Our starting design is a 72-residue helical minibinder, and its target is putidaredoxin, a small bacterial electron carrier. As it stands, the modelling cannot settle on where this binder sits on the target. Every structure and every change in binding here comes from computation, not from measurement.

Target sequence: MGMNTYKIHVTNPDGTRTSLDALEGWQVMEILRDYGLPVKAECGGACCCATCHVYVDADWLDKLPPIGDEEECMLDSALAPKANSRLSCQIVMTPELDGLSLTIAPNGV

Starting binder sequence: SRLERIARRIIRENEDEFIELIEQGRPRELIRIIKRRLRRQLRRSEQKHLHELLIIVVRLILEIFRRRRRRQ

Predicted structure:
């Protein structure tokens, strides 16, 4: 049906951890914003900025689609990039990602 | 509660449109419309509940859809 909900576990910049219910088919960036978490998302998910930058926990990296060239390019301009950096606007919630764990990265605060 | 009243109003005012979008296989458009209408009715202090309320409205409209299908 495509309207199921799944869990995302988010570590905030201050270290606190929050579990969120997330609708299937939505960008993780949109979900984080809708919950009022500190993701600036200046470009609204158009992959032309790095303000939706997150760190994806190691257990989950292999479950994500491969990083595309455009995302890699944008991550080069992100604050504090890491090997597990992704743009949350490029991660779409699917059943395979139920329980996804990530940390909100610095975004110009 | 105020959030419950908003959810019930959104359903009451838009039920036929929402059901039609489900029947047409357009669930992403349905959810986008619900989100937009919720955002317009929520106070600034309530916007942090947007995704939770969206989930509630989606579950309610799906139940209405299932009941209509059983009657046919």
């Amino acid at each position: 049906m495509g309207m199921n909900t799944y869990k995302i576990h988010v570590t905030n910049p201050d270290g606190t951890r929050t579990s969120l219910d997330a609708l299937e088919g939505w960008q993780v960036m949109e979900i984080l914003r809708d919950y009022g978490l500190p993701v600036k998302a200046e470009c609204g998910g158009a992959c032309c900025c790095a303000t939706c930058h997150v760190y994806v926990d190691a257990d989950w990296l292999d479950k994500l689609p491969p990083i595309g060239d455009e995302e890699e390019c944008m991550l080069d301009s992100a604050l504090a990039p890491k090997a597990n950096s992704r743009l949350s606007c490029q991660i779409v919630m699917t059943p395979e990602l139920d329980g996804l764990s990530l940390t909100i990265a610095p975004n110009g605060v | 509660s105020r959030l419950e009243r908003i959810a019930r109003r959104i359903i009451r005012e838009n039920e036929d449109e929402f059901i039609e979008l489900i029947e047409q296989g357009r669930p992403r458009e349905l959810i986008r419309i619900i989100k937009r209408r919720l955002r317009r009715q929520l106070r600034r202090s309530e916007q942090k509940h947007l995704h939770e309320l969206l989930i509630i409205v989606v579950r309610l409209i799906l139940e209405i859809f299932r009941r209509r299908r059983r009657r046919q």

Problem. With the binder unplaced, its Pro27, in the second helix, has no contacts we can trust. Where does the Pro27→Tyr mutant land relative to the starting design?

Solution. Above it in predicted binding, so it becomes the best design so far. The binder now takes a definite position, with Tyr27 against the target's Met3. A broad aromatic ring probably offers that flexible, greasy side chain a surface that proline cannot.

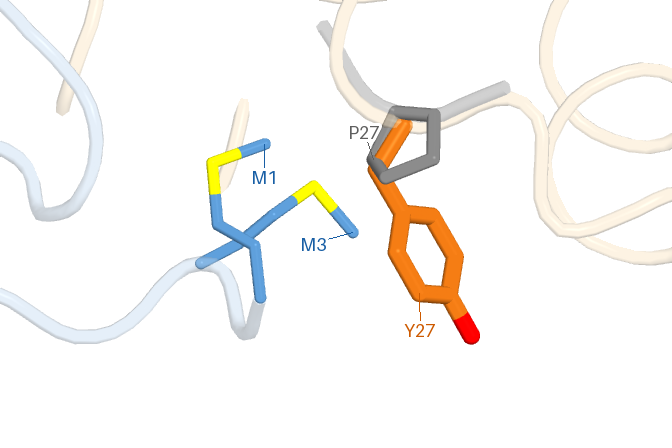
Pro27→Tyr near the target's Met1 and Met3, with the old side chain in gray, the new one in orange and target residues in blue. Throughout, dashed lines are the polar contacts of just the one model drawn; some don't hold up in repeat predictions, and the text doesn't count them.

Problem. The binder's Tyr27 rests on the target's Met3. Would Tyr27→Met help or hurt the interaction?

Solution. Hurt, and badly, by the prediction: the binder loses its definite position. Methionine is hydrophobic too, so the position seems to need something more, perhaps a flat, rigid ring. Tyr27 stays.

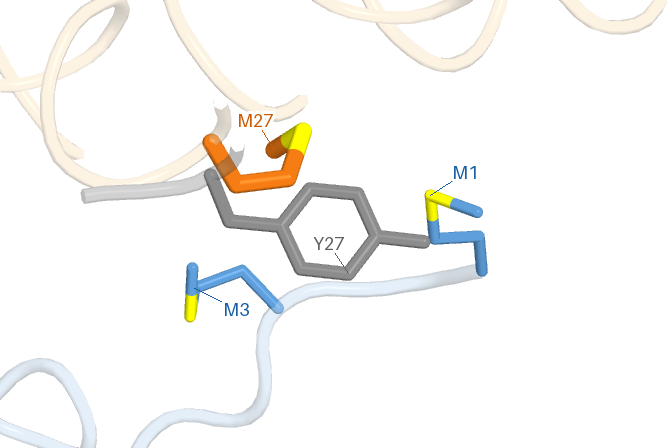
Tyr27→Met, shown with the target's Met1 and Met3.

Problem. Leu50, in the binder's third helix, lies against the target's Asp34. Does Leu50→Phe favour or disfavour binding?

Solution. It strongly disfavours predicted binding, and no reliable placement remains. The bulkier, stiffer ring may not fit where this helix comes close to the target. We keep leucine.

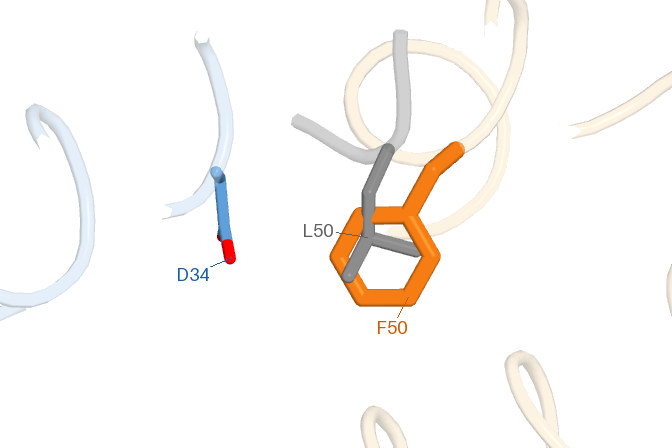
Leu50→Phe beside the target's Asp34.

Problem. Arg32, in the binder's second helix, touches the target's Trp26. Will Arg32→Lys let the binder engage the target more strongly?

Solution. No, about as strongly, according to the model. Lysine also touches Trp26, which suggests that arginine's particular head group adds little. The substitution is not carried forward.

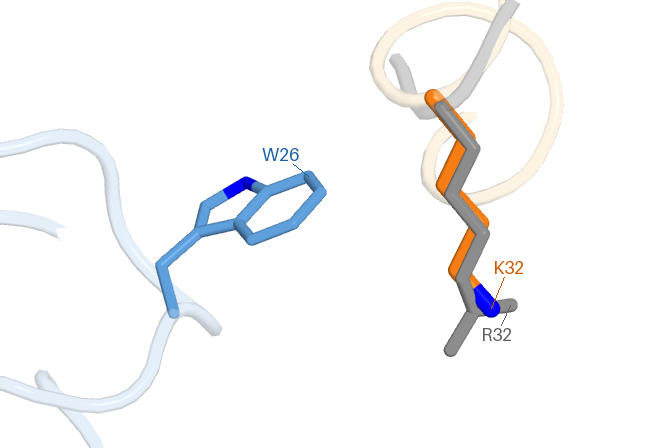
Arg32→Lys next to the target's Trp26.

Problem. Return to the binder's Leu50 and its neighbour on the target, the acidic Asp34. Can you tell whether Leu50→Arg damages the interface?

Solution. Yes, binding is predicted to suffer greatly, and the binder is again unplaced. A nearby opposite charge does not guarantee a salt bridge. Since phenylalanine also fails, the site probably suits a compact hydrophobic side chain, and Leu50 stays.

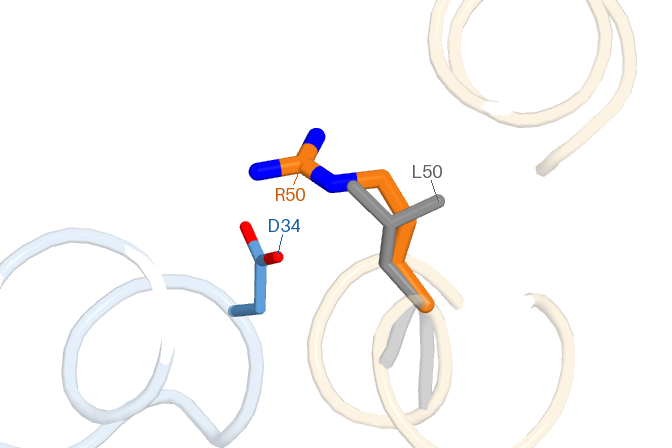
Leu50→Arg near the target's Asp34, with the mutant laid onto the earlier design's pose.

Problem. Ile55, in the binder's third helix, nestles against Thr5, Asp21 and Leu23 on the target's strands. Would Ile55→Thr hurt how the binder sticks?

Solution. Yes, it is predicted to hurt a great deal, leaving no dependable pose. Threonine keeps the branched shape but brings a hydroxyl, which is probably costly to bury against Leu23. We keep isoleucine.

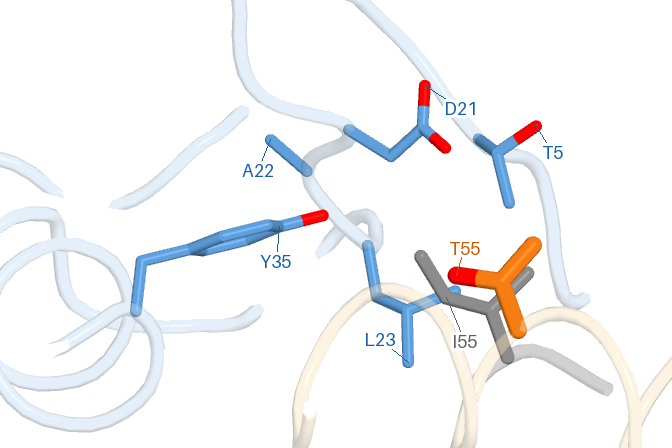
Ile55→Thr among the target's Thr5, Asp21, Ala22, Leu23 and Tyr35.

Problem. Val57, also in the binder's third helix, makes no lasting contact with the target. Where does Val57→Ala land relative to the best design so far?

Solution. Above it in predicted binding, and we carry Ala57 forward. Alanine does not reach the target either, but the contacts shift elsewhere. The binder's Leu50 and His51 gain backbone-to-backbone hydrogen bonds with the target's Asp34, while His51 loses its earlier hydrogen bond to that residue. The effect is presumably indirect: alanine favours a helix more than valine does and may let this one seat differently.

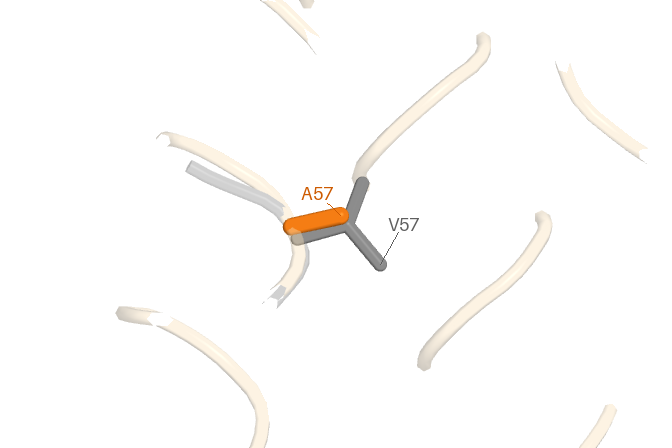
Val57→Ala, with no target residue close enough to be drawn.

Problem. The binder's Glu52, in the same helix, leans on the target's Tyr35. Would Glu52→Ala help or hurt?

Solution. Help, the model says, and this mutant becomes the best design so far. Ala52 only grazes Tyr35, so added contact is not the explanation. More likely it pays to remove a negative charge facing an acidic target, close to Asp34.

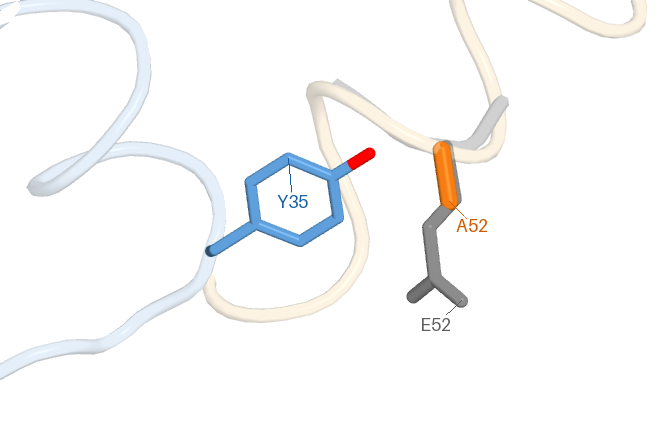
Glu52→Ala beside the target's Tyr35.

Problem. Leu42 sits in a binder loop and has no persistent contact with the target. Does Leu42→Met favour or disfavour binding?

Solution. It does neither in the prediction. Methionine also stays clear of the target, so swapping one hydrophobic side chain for another probably leaves the interface undisturbed. Leu42 remains.

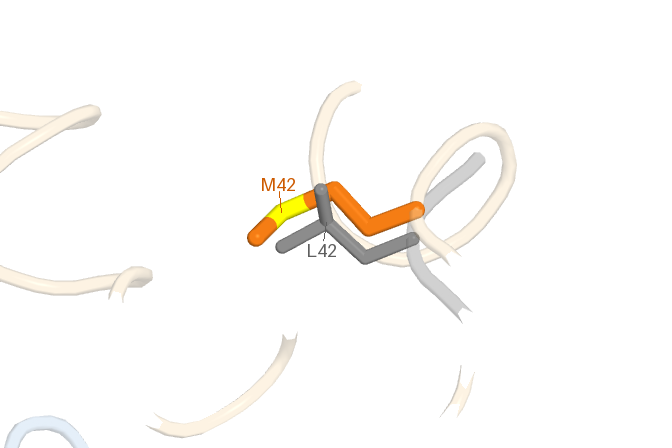
Leu42→Met, with no target residue near enough to appear.

Problem. Gln47, early in the binder's third helix, just brushes the target's Asp34. Will Gln47→Ser make the binder engage more strongly?

Solution. No, it is expected to engage about as strongly. Serine has the same faint contact, so glutamine's extra length apparently contributes little. We keep Gln47.

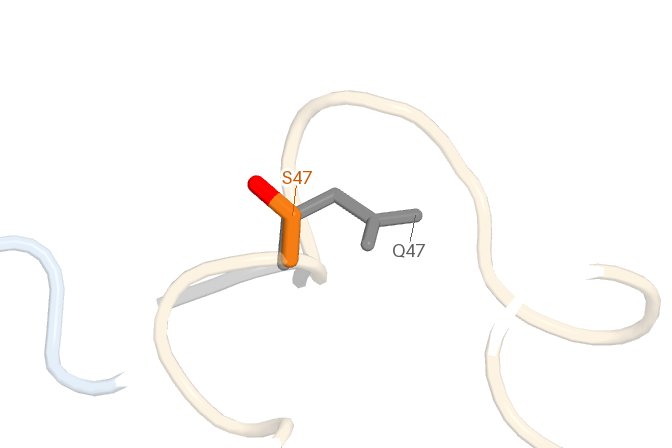
Gln47→Ser, with no target residue within drawing range.

Problem. The binder's His51 lies against the target's Leu23, Ile31, Asp34 and Tyr35. It hydrogen-bonds to the backbone of Leu23, and its own backbone bonds to that of Asp34. Does His51→Leu damage the interface?

Solution. Yes, predicted binding suffers severely, and the binder has no trustworthy position. Leucine could supply hydrophobic contact, but its side chain cannot hydrogen-bond. Histidine probably matters because it both fills this pocket and satisfies a backbone group within it, so it stays.

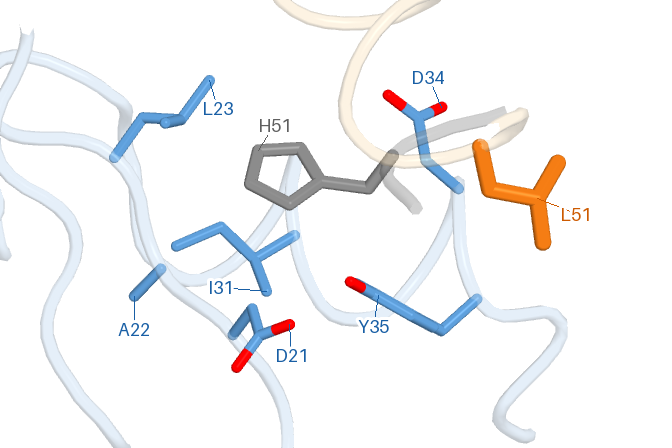
His51→Leu amid the target's Asp21, Ala22, Leu23, Ile31, Asp34 and Tyr35.

Problem. Consider again the binder's Ile55, seated on the target's Thr5, Asp21 and Leu23. Would Ile55→Val hurt how the binder sticks?

Solution. No, the model shows no real effect. Valine keeps those partners, and the binder's Ile22, Tyr27 and Ala52 pick up contact with the target's Met3, Gly2 and Tyr35, respectively. Valine is nearly the shape of threonine, so the threonine result probably reflects polarity more than size. Ile55 is retained.

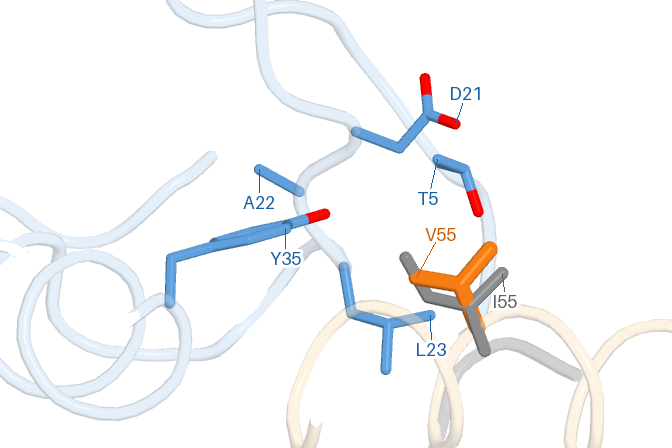
Ile55→Val, drawn with the target's Thr5, Asp21, Ala22, Leu23 and Tyr35.

Problem. Glu63, farther along the binder's third helix, has no regular partner on the target. Where does Glu63→Ala land relative to the best design so far?

Solution. On par in predicted binding, so Glu63 stays. Alanine finds no partner either. Compare position 52: removing a negative charge seems to pay only where that charge meets the target.

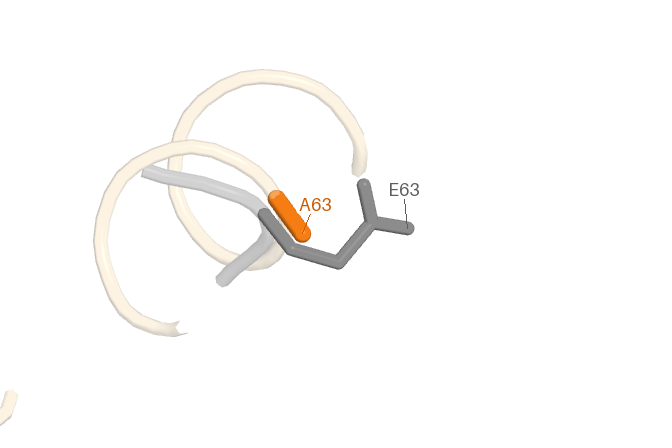
Glu63→Ala, with no target residue close enough to show.

Problem. The binder's own Ile31, in its second helix, rests against the target's Met3 and Trp26. Would Ile31→Gln help or hurt?

Solution. Help, and by a large predicted margin, making this the best design so far. Gln31 keeps both contacts and adds a hydrogen bond to Trp26. The binder's His51 and Leu54 now also reach Trp26, and its Tyr27 reaches the target's Gly2. Tryptophan is largely hydrophobic but can hydrogen-bond, and a side chain that serves both features plausibly draws the binder more snugly around it.

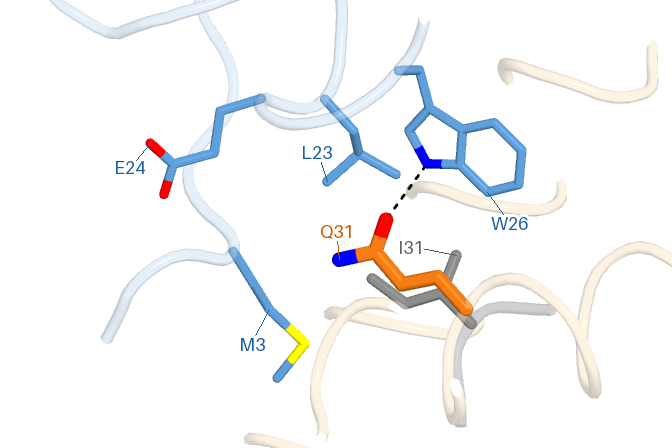
Ile31→Gln with the target's Met3, Leu23, Glu24 and Trp26.

Problem. The binder's Arg32 now only skims the target's Trp26. Does Arg32→Phe favour or disfavour binding?

Solution. Neither, as modelled. One might imagine the rings stacking, but phenylalanine makes equally slight contact. With lysine also neutral, this position seems peripheral, and we keep arginine.

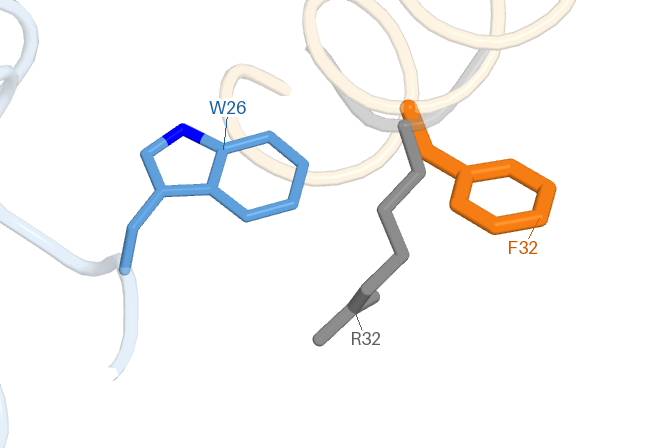
Arg32→Phe near the target's Trp26.

Problem. The binder's Ala52 is scarcely in contact with the target's Tyr35. Will Ala52→Leu let the binder engage more strongly?

Solution. No, predicted binding is about the same, and Ala52 stays. Leucine gets no better purchase on Tyr35, and the binder's Val58 loses contact with the target's Leu23. That a larger uncharged residue is tolerated supports the idea that glutamate's drawback was charge rather than bulk.

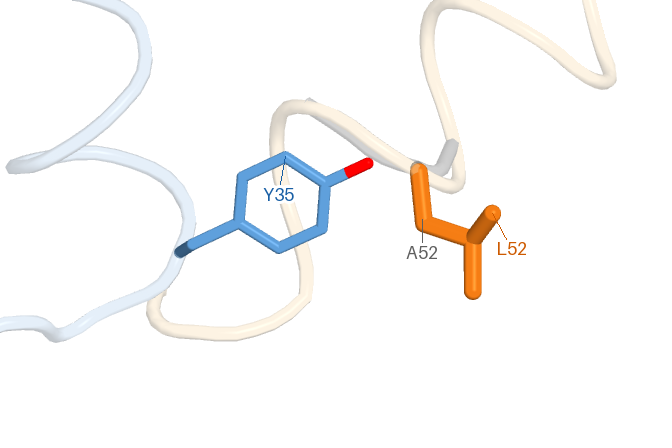
Ala52→Leu next to the target's Tyr35.

Problem. Arg59, in the binder's third helix, hydrogen-bonds to the target's Thr5. Can you tell whether Arg59→Leu damages the interface?

Solution. No, binding is predicted to hold, although leucine has no lasting contact with the target. The binder's Val58 also leaves the target's Leu23, and its Leu62 and Phe65 leave the target's Met1, which its Arg28 now touches. The lost hydrogen bond may be worth little because water can replace it at the edge of an interface. With nothing gained overall, Arg59 stays.

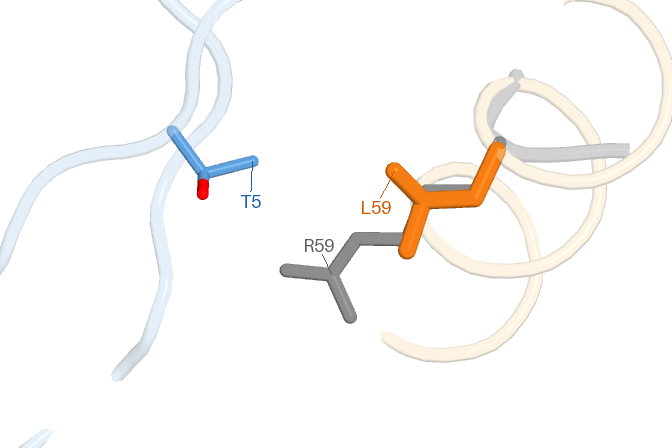
Arg59→Leu beside the target's Thr5.

Problem. The binder's Tyr27 now lies across the target's Met1, Gly2 and Met3. Would Tyr27→Phe hurt how the binder sticks?

Solution. No, no real effect is predicted. Phenylalanine loses Gly2 but keeps Met1 and Met3. Set beside proline and methionine, this suggests that the ring matters and the hydroxyl is dispensable. We retain tyrosine.

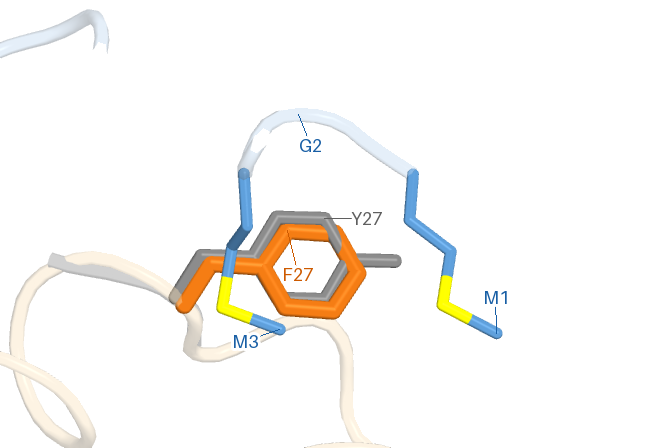
Tyr27→Phe against the target's Met1, Gly2 and Met3.

Problem. Lys48, early in the binder's third helix, lightly touches the target's Asp34, Tyr35 and Gly36. Where does Lys48→Ser land relative to the best design so far?

Solution. On par, by the prediction, and Lys48 stays. Serine makes the same glancing contacts, so lysine's charge apparently gains little from being near Asp34.

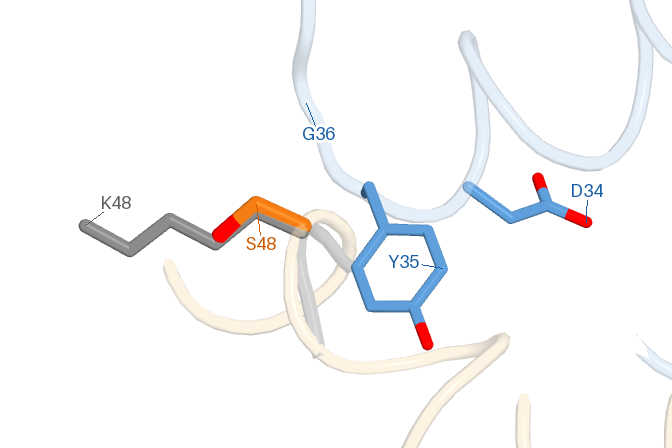
Lys48→Ser near the target's Asp34, Tyr35 and Gly36.

The best design overall carries Pro27→Tyr, Ile31→Gln, Glu52→Ala and Val57→Ala. Its predicted binding is far better than that of the starting design, and its interface is modelled with confidence.

Final binder sequence: SRLERIARRIIRENEDEFIELIEQGRYRELQRIIKRRLRRQLRRSEQKHLHALLIIAVRLILEIFRRRRRRQ

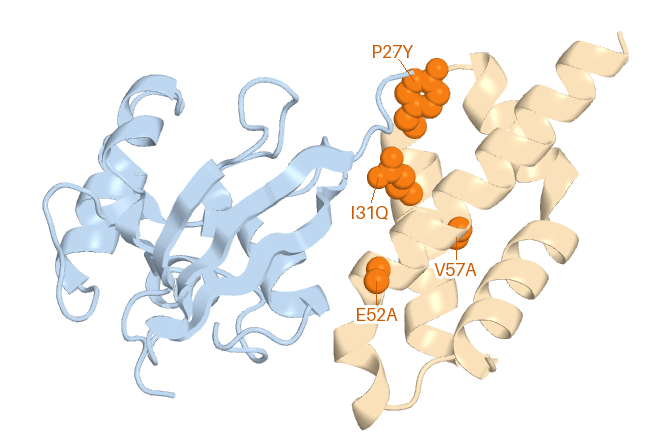
The whole final complex, with the target in pale blue, the binder in pale orange and the side chains that differ from the start as orange spheres.

So what does this target want from a binder? The predictions favour hydrophobic cover for its Met1, Met3, Leu23 and Trp26, with well-placed hydrogen bonds among those contacts. On the binder's second helix, that means an aromatic ring at position 27 against the target's N-terminal methionines, and glutamine at 31 to lie against Trp26 and bond to it. On the third helix, they favour leucine at 50 against the target's Asp34, histidine at 51 reaching the backbone of its Leu23, and a branched nonpolar residue, isoleucine or valine, at 55. An uncharged residue is preferred at 52, and alanine over valine at 57, away from the target.

The binder's Ile22, Leu30, Leu54, Val58, Leu62 and Phe65 complete the modelled hydrophobic surface, and its Lys35 forms a salt bridge with the target's Asp34, though both Lys35 and the binder's Arg39 sit near the like-charged Arg33 of the target. None of these is varied here, so their individual worth is unknown. The substitutions tried at binder positions 32, 42, 47, 48, 59 and 63 make little predicted difference. What the predictions advise against is proline or methionine at 27, a bulky ring or long charged side chain at 50, trading the histidine at 51 for a purely hydrophobic residue, glutamate at 52, and a polar group at 55.